# Side-chain replacements in a minibinder against a bacterial 2Fe-2S ferredoxin

A binder at this site must complement charged, polar and nonpolar groups within one small area. The target, a bacterial 2Fe-2S ferredoxin-type domain-containing protein, presents an acidic helix beside loops that mix cysteines, polar side chains and exposed backbone.

Target sequence: MSRLTIVSVDGAAVDLDVADGMSVMKAAVNNRVRGIVGECGGGMQCSTCHVYVDEANTIALPPISEDEEEMLEATAAPRTAHSRLSCQLRCSAATDGLLVHAPATQF

Starting 73-residue minibinder: NPMVESFYIYFMKYVAYFLIAIERGDLRRARNFFKHAKVLFRRAKRKAEKEDEDIVREMERYVKILEELLERQ

Here is the predicted structure of the unmutated complex.
Amino acid sequence: MSRLTIVSVDGAAVDLDVADGMSVMKAAVNNRVRGIVGECGGGMQCSTCHVYVDEANTIALPPISEDEEEMLEATAAPRTAHSRLSCQLRCSAATDGLLVHAPATQF
Amino acid sequence: NPMVESFYIYFMKYVAYFLIAIERGDLRRARNFFKHAKVLFRRAKRKAEKEDEDIVREMERYVKILEELLERQ
């Protein structure tokens, strides 16, 4: 189990306890968090699980794969240095306290 | 190839999103949906095998159609 916080565009924070191996996208969708859609279910055929990792983040995250890089080109909200596809972020003890922000839109 | 077929399914969804955005005059969304469709086309083409040639050719035809529609706006 690890703690995950997702902040919606309106500033509302949702704190979740997430099972090891569950993606941030799956946790968000299962808990009906606003602003994260995951239309393709994590198959990287969409960009609708786009999130911004918090600017103060110190948690080591996996490198962005070539497939993720391509899909991040076509996010509806602007891509930044903190953009990730949340289906590619898996929760574990190593991600305890991870903080991400939902973008203004996924379409 | 199941992966190419999956790219094609989502490609066609973004073609539909594009056409709706064009109809509504939302060019910002239309351009973004077109960009997304092009990413899926590029990925499908990279993974395509001989059996996928017809799918890739169809996707390429749609990309040209969408580009022309954007230019007319």
């Amino acid at each position: 189990m690890s703690r995950l916080t997702i902040v919606s565009v309106d500033g509302a924070a949702v704190d979740l306890d997430v099972a090891d191996g569950m993606s941030v996208m799956k946790a968000a969708v299962n808990n009906r968090v606003r602003g994260i859609v995951g239309e393709c279910g994590g198959g990287m055929q969409c960009s609708t699980c786009h999130v911004y990792v918090d600017e103060a983040n110190t948690i080591a995250l996996p490198p962005i794969s070539e497939d993720e890089e391509e899909m991040l080109e076509a996010t509806a909200a602007p891509r930044t240095a903190h953009s990730r596809l949340s289906c590619q972020l898996r929760c574990s003890a190593a991600t305890d306290g991870l903080l991400v922000h939902a973008p203004a839109t996924q379409f | 190839n199941p992966m190419v077929e999956s790219f094609y399914i989502y490609f066609m969804k973004y073609v539909a999103y594009f056409l709706i955005a064009i109809e509504r005059g939302d060019l910002r969304r239309a351009r973004n949906f077109f960009k997304h469709a092009k990413v899926l086309f590029r990925r499908a083409k990279r993974k395509a095998e001989k059996e996928d040639e017809d799918i890739v050719r169809e996707m390429e035809r749609y990309v040209k159609i969408l580009e022309e529609l954007l230019e007319r706006q």

All structures and outcomes here are computed, and no experiment supports them.

Initially, the binder's first helix faces target loop residues E39, C40 and Q45. Its second helix runs from target F107, past the loop spanning M44 to S47, to the helical residues D67, E70, M71, E73 and A74. Each candidate carries replacements in the binder and is compared with the template, the best design up to that point.

## Y to H at position 10, H to E at position 36

This candidate is expected to be a much weaker binder. In the first helix, H10 packs against target C40 and Q45 as tyrosine does. In the second, E36 hydrogen-bonds to target S47 but lacks the histidine's bond to the Q45 backbone and its packing on C46 and M71. A carboxylate may be costly so near an acidic surface.

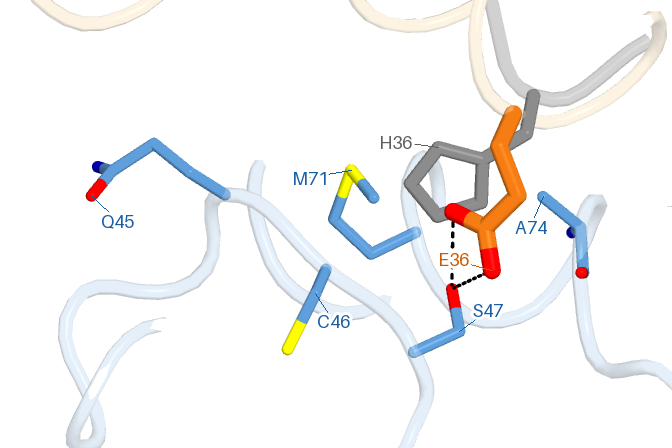
H to E at position 36 near target Q45, C46, S47 and M71, with the old side chain gray, the new one orange and target residues blue. In every panel, a dashed line is a polar contact in that particular model; the text follows the consensus of the predictions, so the two can differ.

## N to Q at position 1, Y to M at position 10, Y to F at position 14

The calculation favors this candidate, which becomes the template. Flexible M10 retains the packing on target C40 and Q45 and adds E39. F14 gives up the tyrosine's hydrogen bond to E39 and packs on target C46, while position 1 remains without stable contact. Binder H36 shifts its backbone bond from target Q45 to S47. Better nonpolar packing is a plausible cause, though no single replacement can be credited.

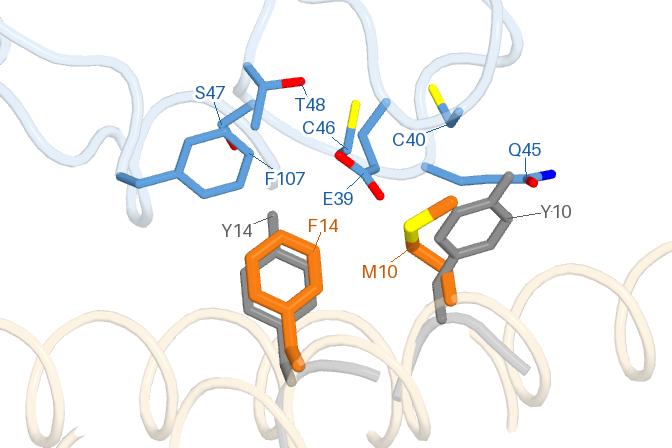
Y to M at position 10 and Y to F at position 14, with target E39, C40, Q45 and C46.

## K to R at position 13, L to N at position 40

Predicted affinity decreases sharply. R13 preserves the lysine's salt bridge to target E39. In the second helix, N40 trades the leucine's packing on target Q45 and M71 for a hydrogen bond to the Q45 backbone, probably a poor return for lost nonpolar contact.

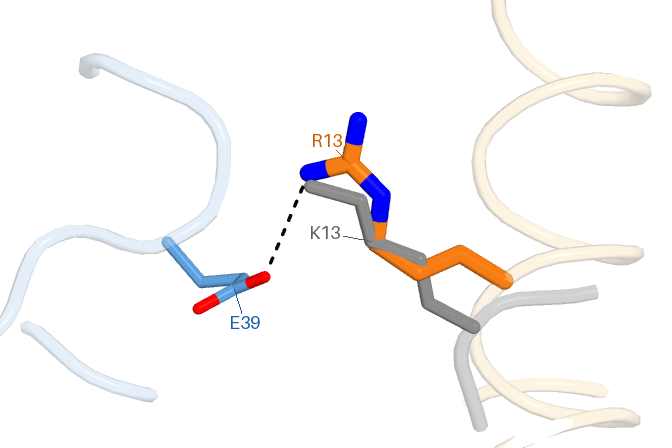
K to R at position 13 beside target E39.

## H to F at position 36, R to W at position 42, R to M at position 43

The candidate ranks far worse. F36 packs on target T48, A74 and F107 but cannot make the histidine's hydrogen bonds. W42 and M43 still touch the acidic helix, yet the arginines' salt bridges to D67, E70 and E73 disappear. Nonpolar bulk appears unable to substitute for these polar interactions.

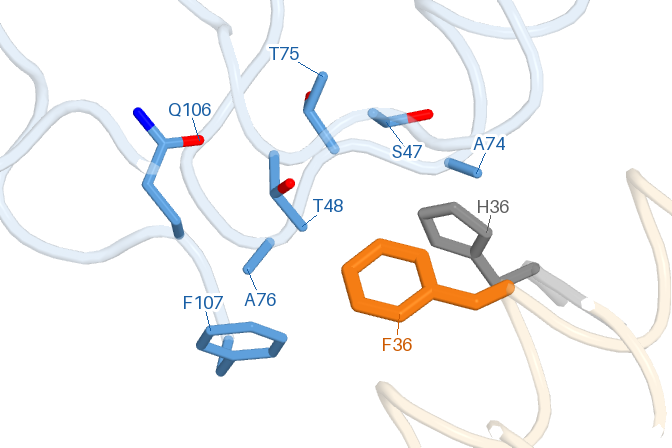
H to F at position 36 among target S47, T48, A74 and F107.

## F to I at position 33, H to S at position 36, L to Q at position 40

By the model, this candidate is less likely to bind. I33 maintains contact with target F107, but the short S36 only grazes S47, M71 and A74, where histidine fits closely. Q40 bonds to the target's Q45 backbone and loses M71. The middle of the interface is probably underfilled.

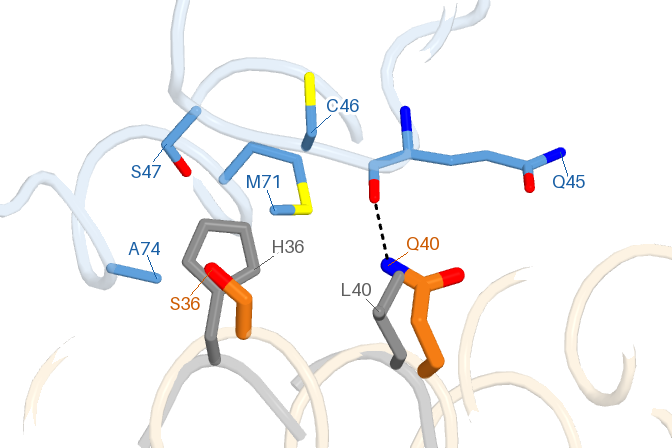
H to S at position 36 and L to Q at position 40, with target Q45, S47, M71 and A74.

## F to L at position 7, F to P at position 33, R to E at position 43

This combination is strongly disfavored by the calculation. L7 still packs on target Q45. P33 loses target F107, and proline may also distort the second helix. E43 puts a negative charge beside target D67 and E70, so the arginine's attraction presumably becomes repulsion.

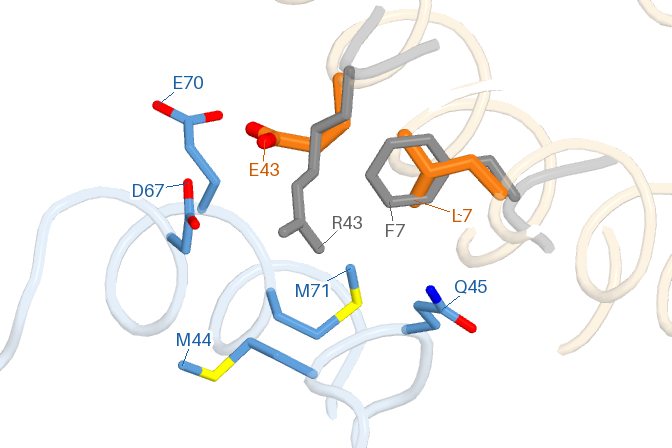
R to E at position 43 and F to L at position 7, with target Q45, D67 and E70.

## H to Q at position 36, R to K at position 46

Predicted affinity is essentially unchanged, and the template stays. Like histidine, Q36 bonds to the target's S47 backbone and packs on A74, although it lacks contact with C46 and M71. K46 keeps the salt bridge to target E70. A neutral hydrogen-bond donor of similar reach seems acceptable at 36, as does either basic residue at 46.

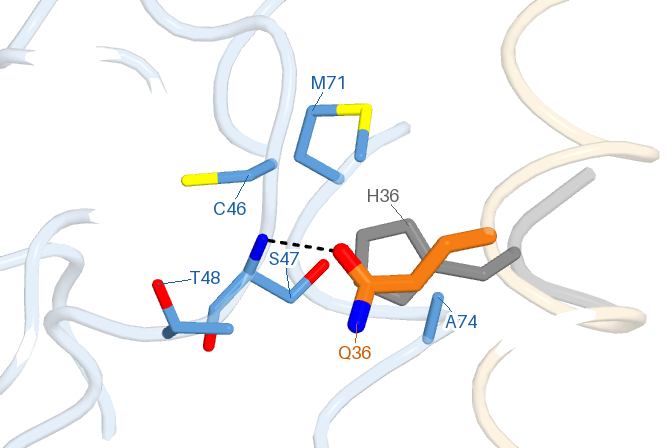
H to Q at position 36 near target C46, S47, M71 and A74.

## F to M at position 7, R to E at position 29, R to S at position 42

A weaker binder is expected. M7 only brushes target Q45, against which phenylalanine packs. E29 abandons the arginine's packing and backbone bond at target F107, and S42 loses the salt bridges to E70 and E73. Any of these losses, or the reduced positive charge, could contribute.

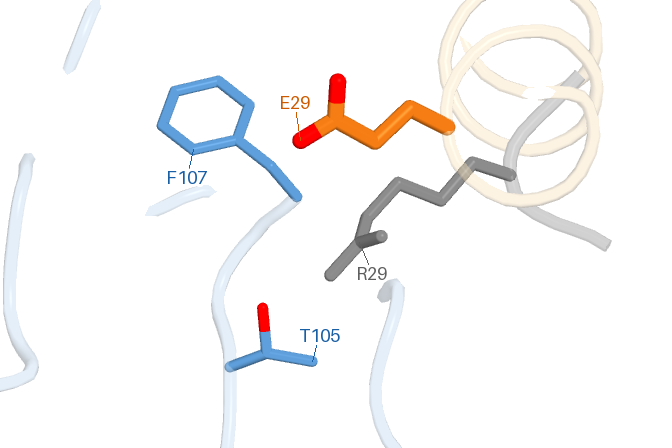
R to E at position 29 near target T105 and F107.

## Y to W at position 17, L to K at position 40, R to T at position 43

This candidate ranks far below the template. The model cannot place it reliably on the target, so its contacts cannot be interpreted. In the template, Y17 engages target E39 and F107, L40 covers Q45 and M71, and R43 pairs with D67 and E70. Disturbing all these regions together may be too much.

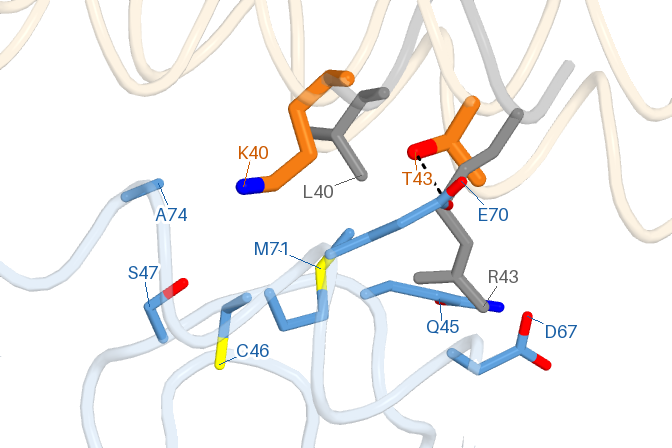
R to T at position 43 and L to K at position 40, with target Q45, D67, E70 and M71.

## H to I at position 36, R to V at position 43, R to N at position 46

Binding is much less likely, by the model. Of their predecessors' contacts, I36 retains only packing on target A74 and V43 only packing on E70, while N46 has no lasting partner. The lost salt bridges and the lost backbone bonds to target M44 and S47 offer a likely explanation.

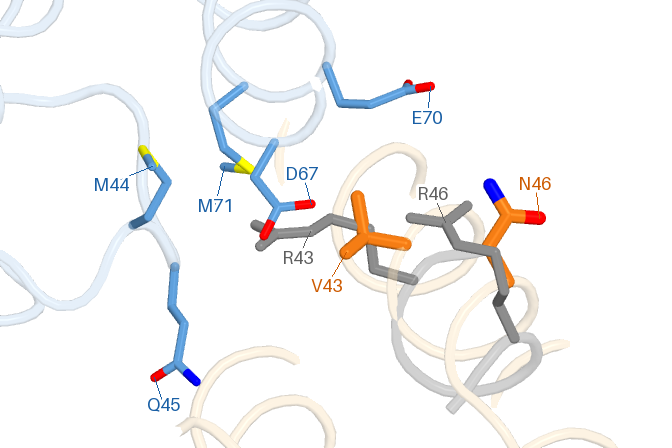
R to V at position 43 and R to N at position 46, facing target M44, D67, E70 and M71.

## S to L at position 6, L to N at position 40

The calculation heavily disfavors this pair. In the first helix, L6 forfeits the serine's hydrogen bond to target Q45. N40 again bonds to the Q45 backbone in place of packing on Q45 and M71. Its recurrence with a different companion casts suspicion on the asparagine.

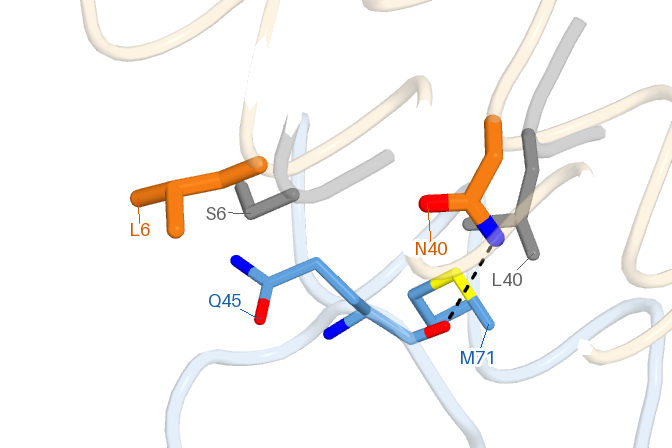
L to N at position 40 and S to L at position 6, with target Q45 and M71.

## Y to R at position 17, F to M at position 33

Predicted affinity increases, and the candidate becomes the template. In the first helix, R17 turns the tyrosine's hydrogen bond with target E39 into a salt bridge while still packing on F107. M33 keeps contact with F107, and binder F14 now joins it. Binder K35 moves from target E73 to A74 and the T75 backbone. The charge pair may explain the gain, but its effect is not separated from that of M33.

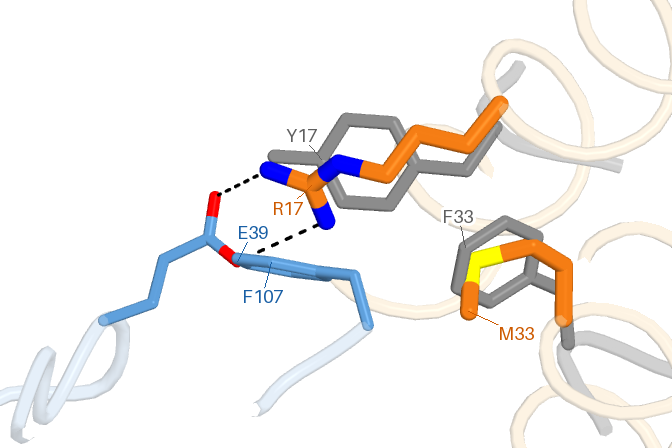
Y to R at position 17 and F to M at position 33, beside target E39 and F107.

## S to N at position 6, H to E at position 36, L to Q at position 40

The candidate ranks much worse. N6, like serine in this template, scarcely meets target Q45. E36 preserves the hydrogen bonds to target S47 but loses C46, and Q40 exchanges packing on Q45 and M71 for a backbone bond to Q45. Hydrogen bonds apparently do not offset the added negative charge and reduced packing.

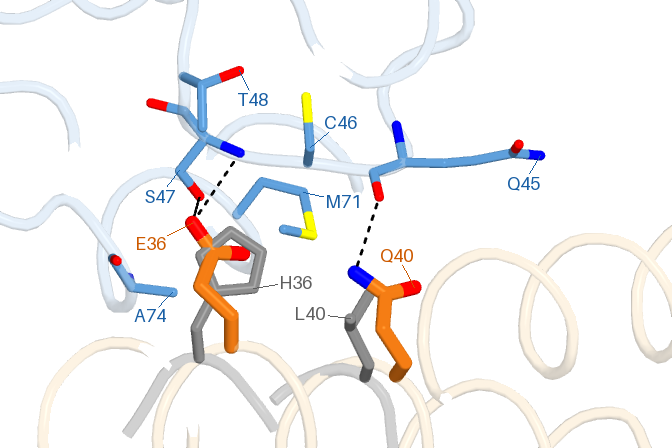
H to E at position 36 and L to Q at position 40, with target Q45, C46, S47 and M71.

## L to Q at position 40, R to K at position 46

This pair is expected to give a weaker binder. K46 keeps the salt bridge to target E70 and adds E66. Q40 again bonds to the target's Q45 backbone at the expense of packing, and binder H36 loses its bond to the S47 backbone. Since K46 appears earlier in a candidate with no net change, Q40 is the likelier cause.

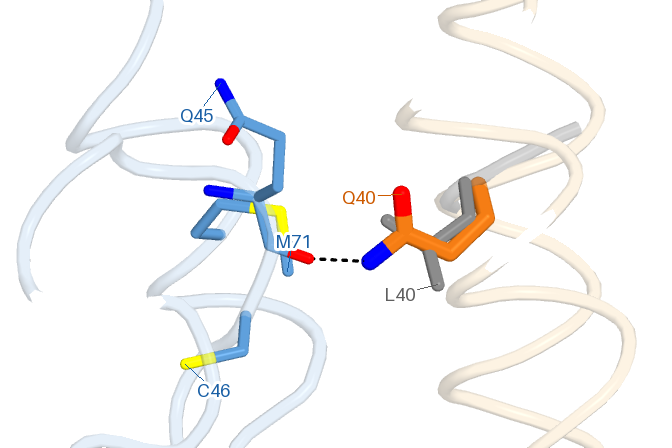
L to Q at position 40 near target Q45, C46 and M71.

## F to R at position 7, R to Q at position 17, R to Q at position 28

Predicted affinity falls steeply. R7 still packs on target Q45, and Q28 gives up only marginal contact with T105 and F107. Q17 loses both the salt bridge to target E39 and the packing on F107, making it the most evident liability.

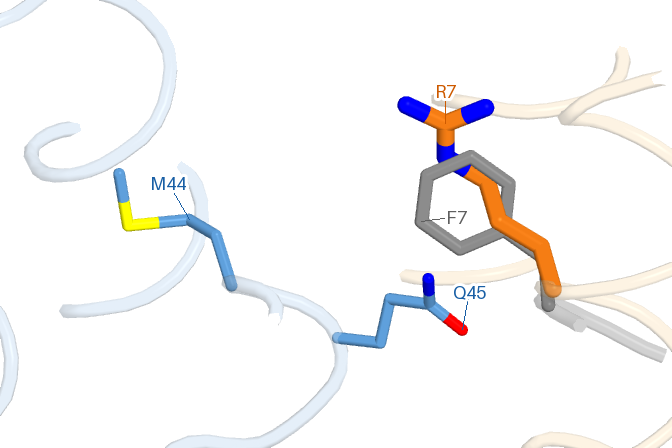
F to R at position 7 beside target M44 and Q45.

## R to M at position 43, K to Y at position 47

The model makes this candidate far less likely to bind. M43 packs on target D67, E70 and M71 as arginine does, but without the salt bridges or the bond to the M44 backbone. Further along the second helix, Y47 packs on and hydrogen-bonds to target D67, whereas lysine has no stable contact. Both replacements remove positive charge, which packing seemingly cannot replace.

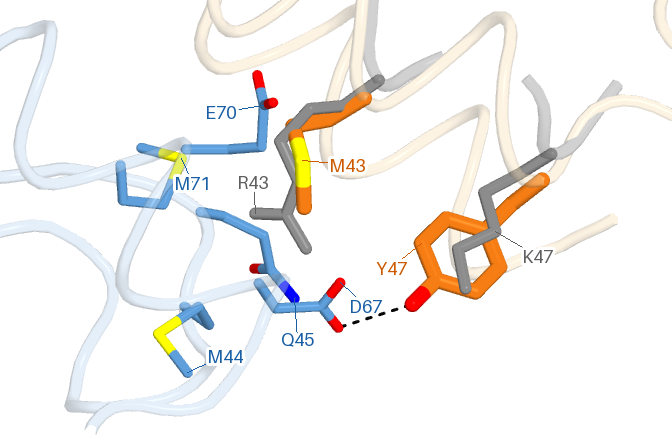
R to M at position 43 and K to Y at position 47, with target M44, D67, E70 and M71.

## K to Y at position 47, R to S at position 72

The calculation strongly disfavors the candidate. Neither original residue holds the target: Y47 now only skims target D67, and S72, in the third helix, remains out of contact. Elsewhere, binder F14 and R17 lose packing on target F107. The local contacts do not explain so large a decline, though reduced long-range attraction is possible.

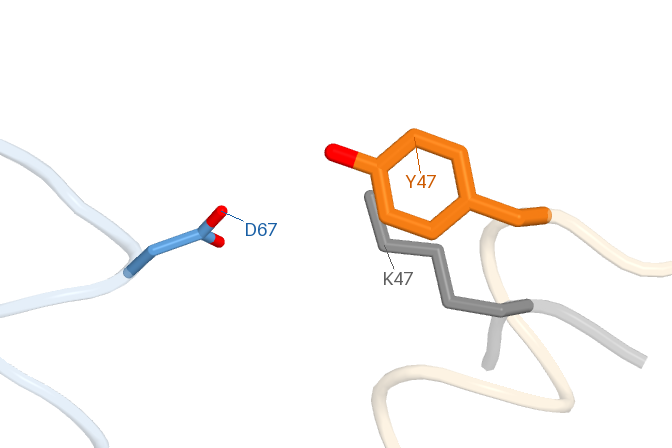
K to Y at position 47 near target D67.

## R to E at position 17, R to V at position 28, M to L at position 33

A far weaker binder is expected. L33 continues to pack on target F107, and V28 sheds only slight contacts. E17 loses F107 and places a carboxylate beside target E39, where the template has a salt bridge. Repulsion is the probable main cost.

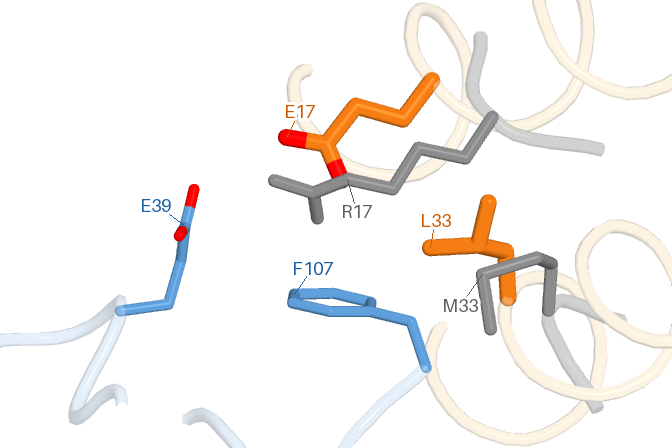
R to E at position 17 and M to L at position 33, with target E39 and F107.

## H to E at position 36, K to Y at position 47

This candidate ranks far worse than the template. E36 reproduces the histidine's hydrogen bonds to target S47 and its packing on C46 and A74, while Y47, like lysine, makes no persistent contact. These contacts leave the outcome unexplained, but both replacements make the binder more negative toward an acidic site.

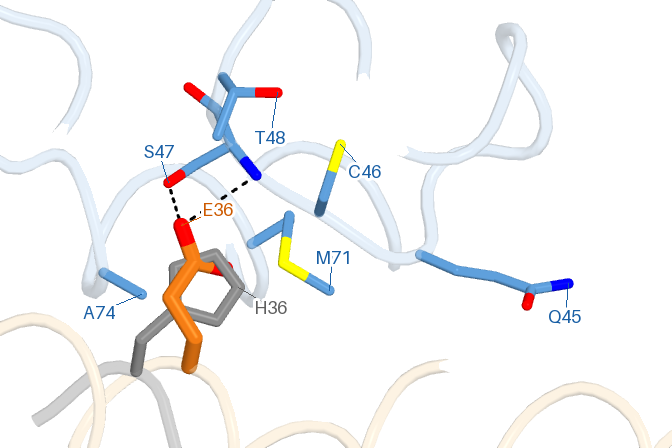
H to E at position 36 among target C46, S47 and A74.

## What the target asks of a binder

The best design overall carries N to Q at position 1, Y to M at position 10, Y to F at position 14, Y to R at position 17 and F to M at position 33. It ranks better than the starting design, and its interface is predicted with confidence.

Final sequence: QPMVESFYIMFMKFVARFLIAIERGDLRRARNMFKHAKVLFRRAKRKAEKEDEDIVREMERYVKILEELLERQ

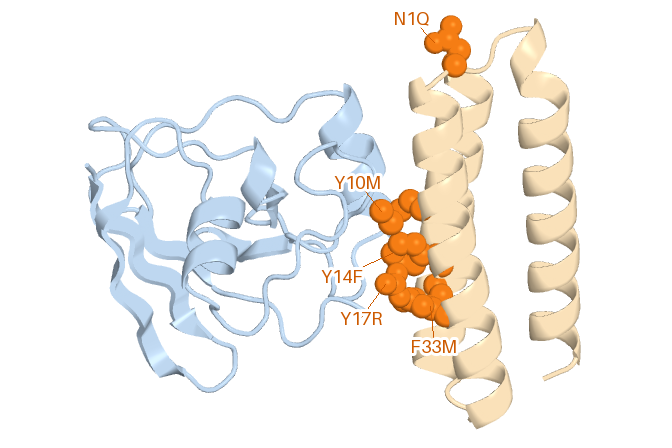
The final complex, with the target pale blue, the binder pale orange and side chains that differ from the start as orange spheres.

The predictions favor positive side chains opposite the target's carboxylates. Binder R43 pairs with D67 and E70 and bonds to the M44 backbone, flanked by R42 toward E73 and arginine or lysine at 46 toward E70. At the other end, binder R17 pairs with target E39 and packs on F107.

Between these charged regions, the model prefers histidine at binder position 36, or possibly glutamine, to hydrogen-bond with target S47, and leucine at 40 to cover Q45 and M71. Nonpolar packing completes the interface, with binder M10 against target C40 and C46, and F14 and M33 against F107.

The calculations argue against acidic residues at 17, 36 or 43, small or nonpolar residues at 36, polar residues at 40, and any loss of arginine at 43. Tyrosine in place of binder K47 also appears only in strongly disfavored candidates. Because every candidate combines replacements, these preferences for individual positions remain inferences.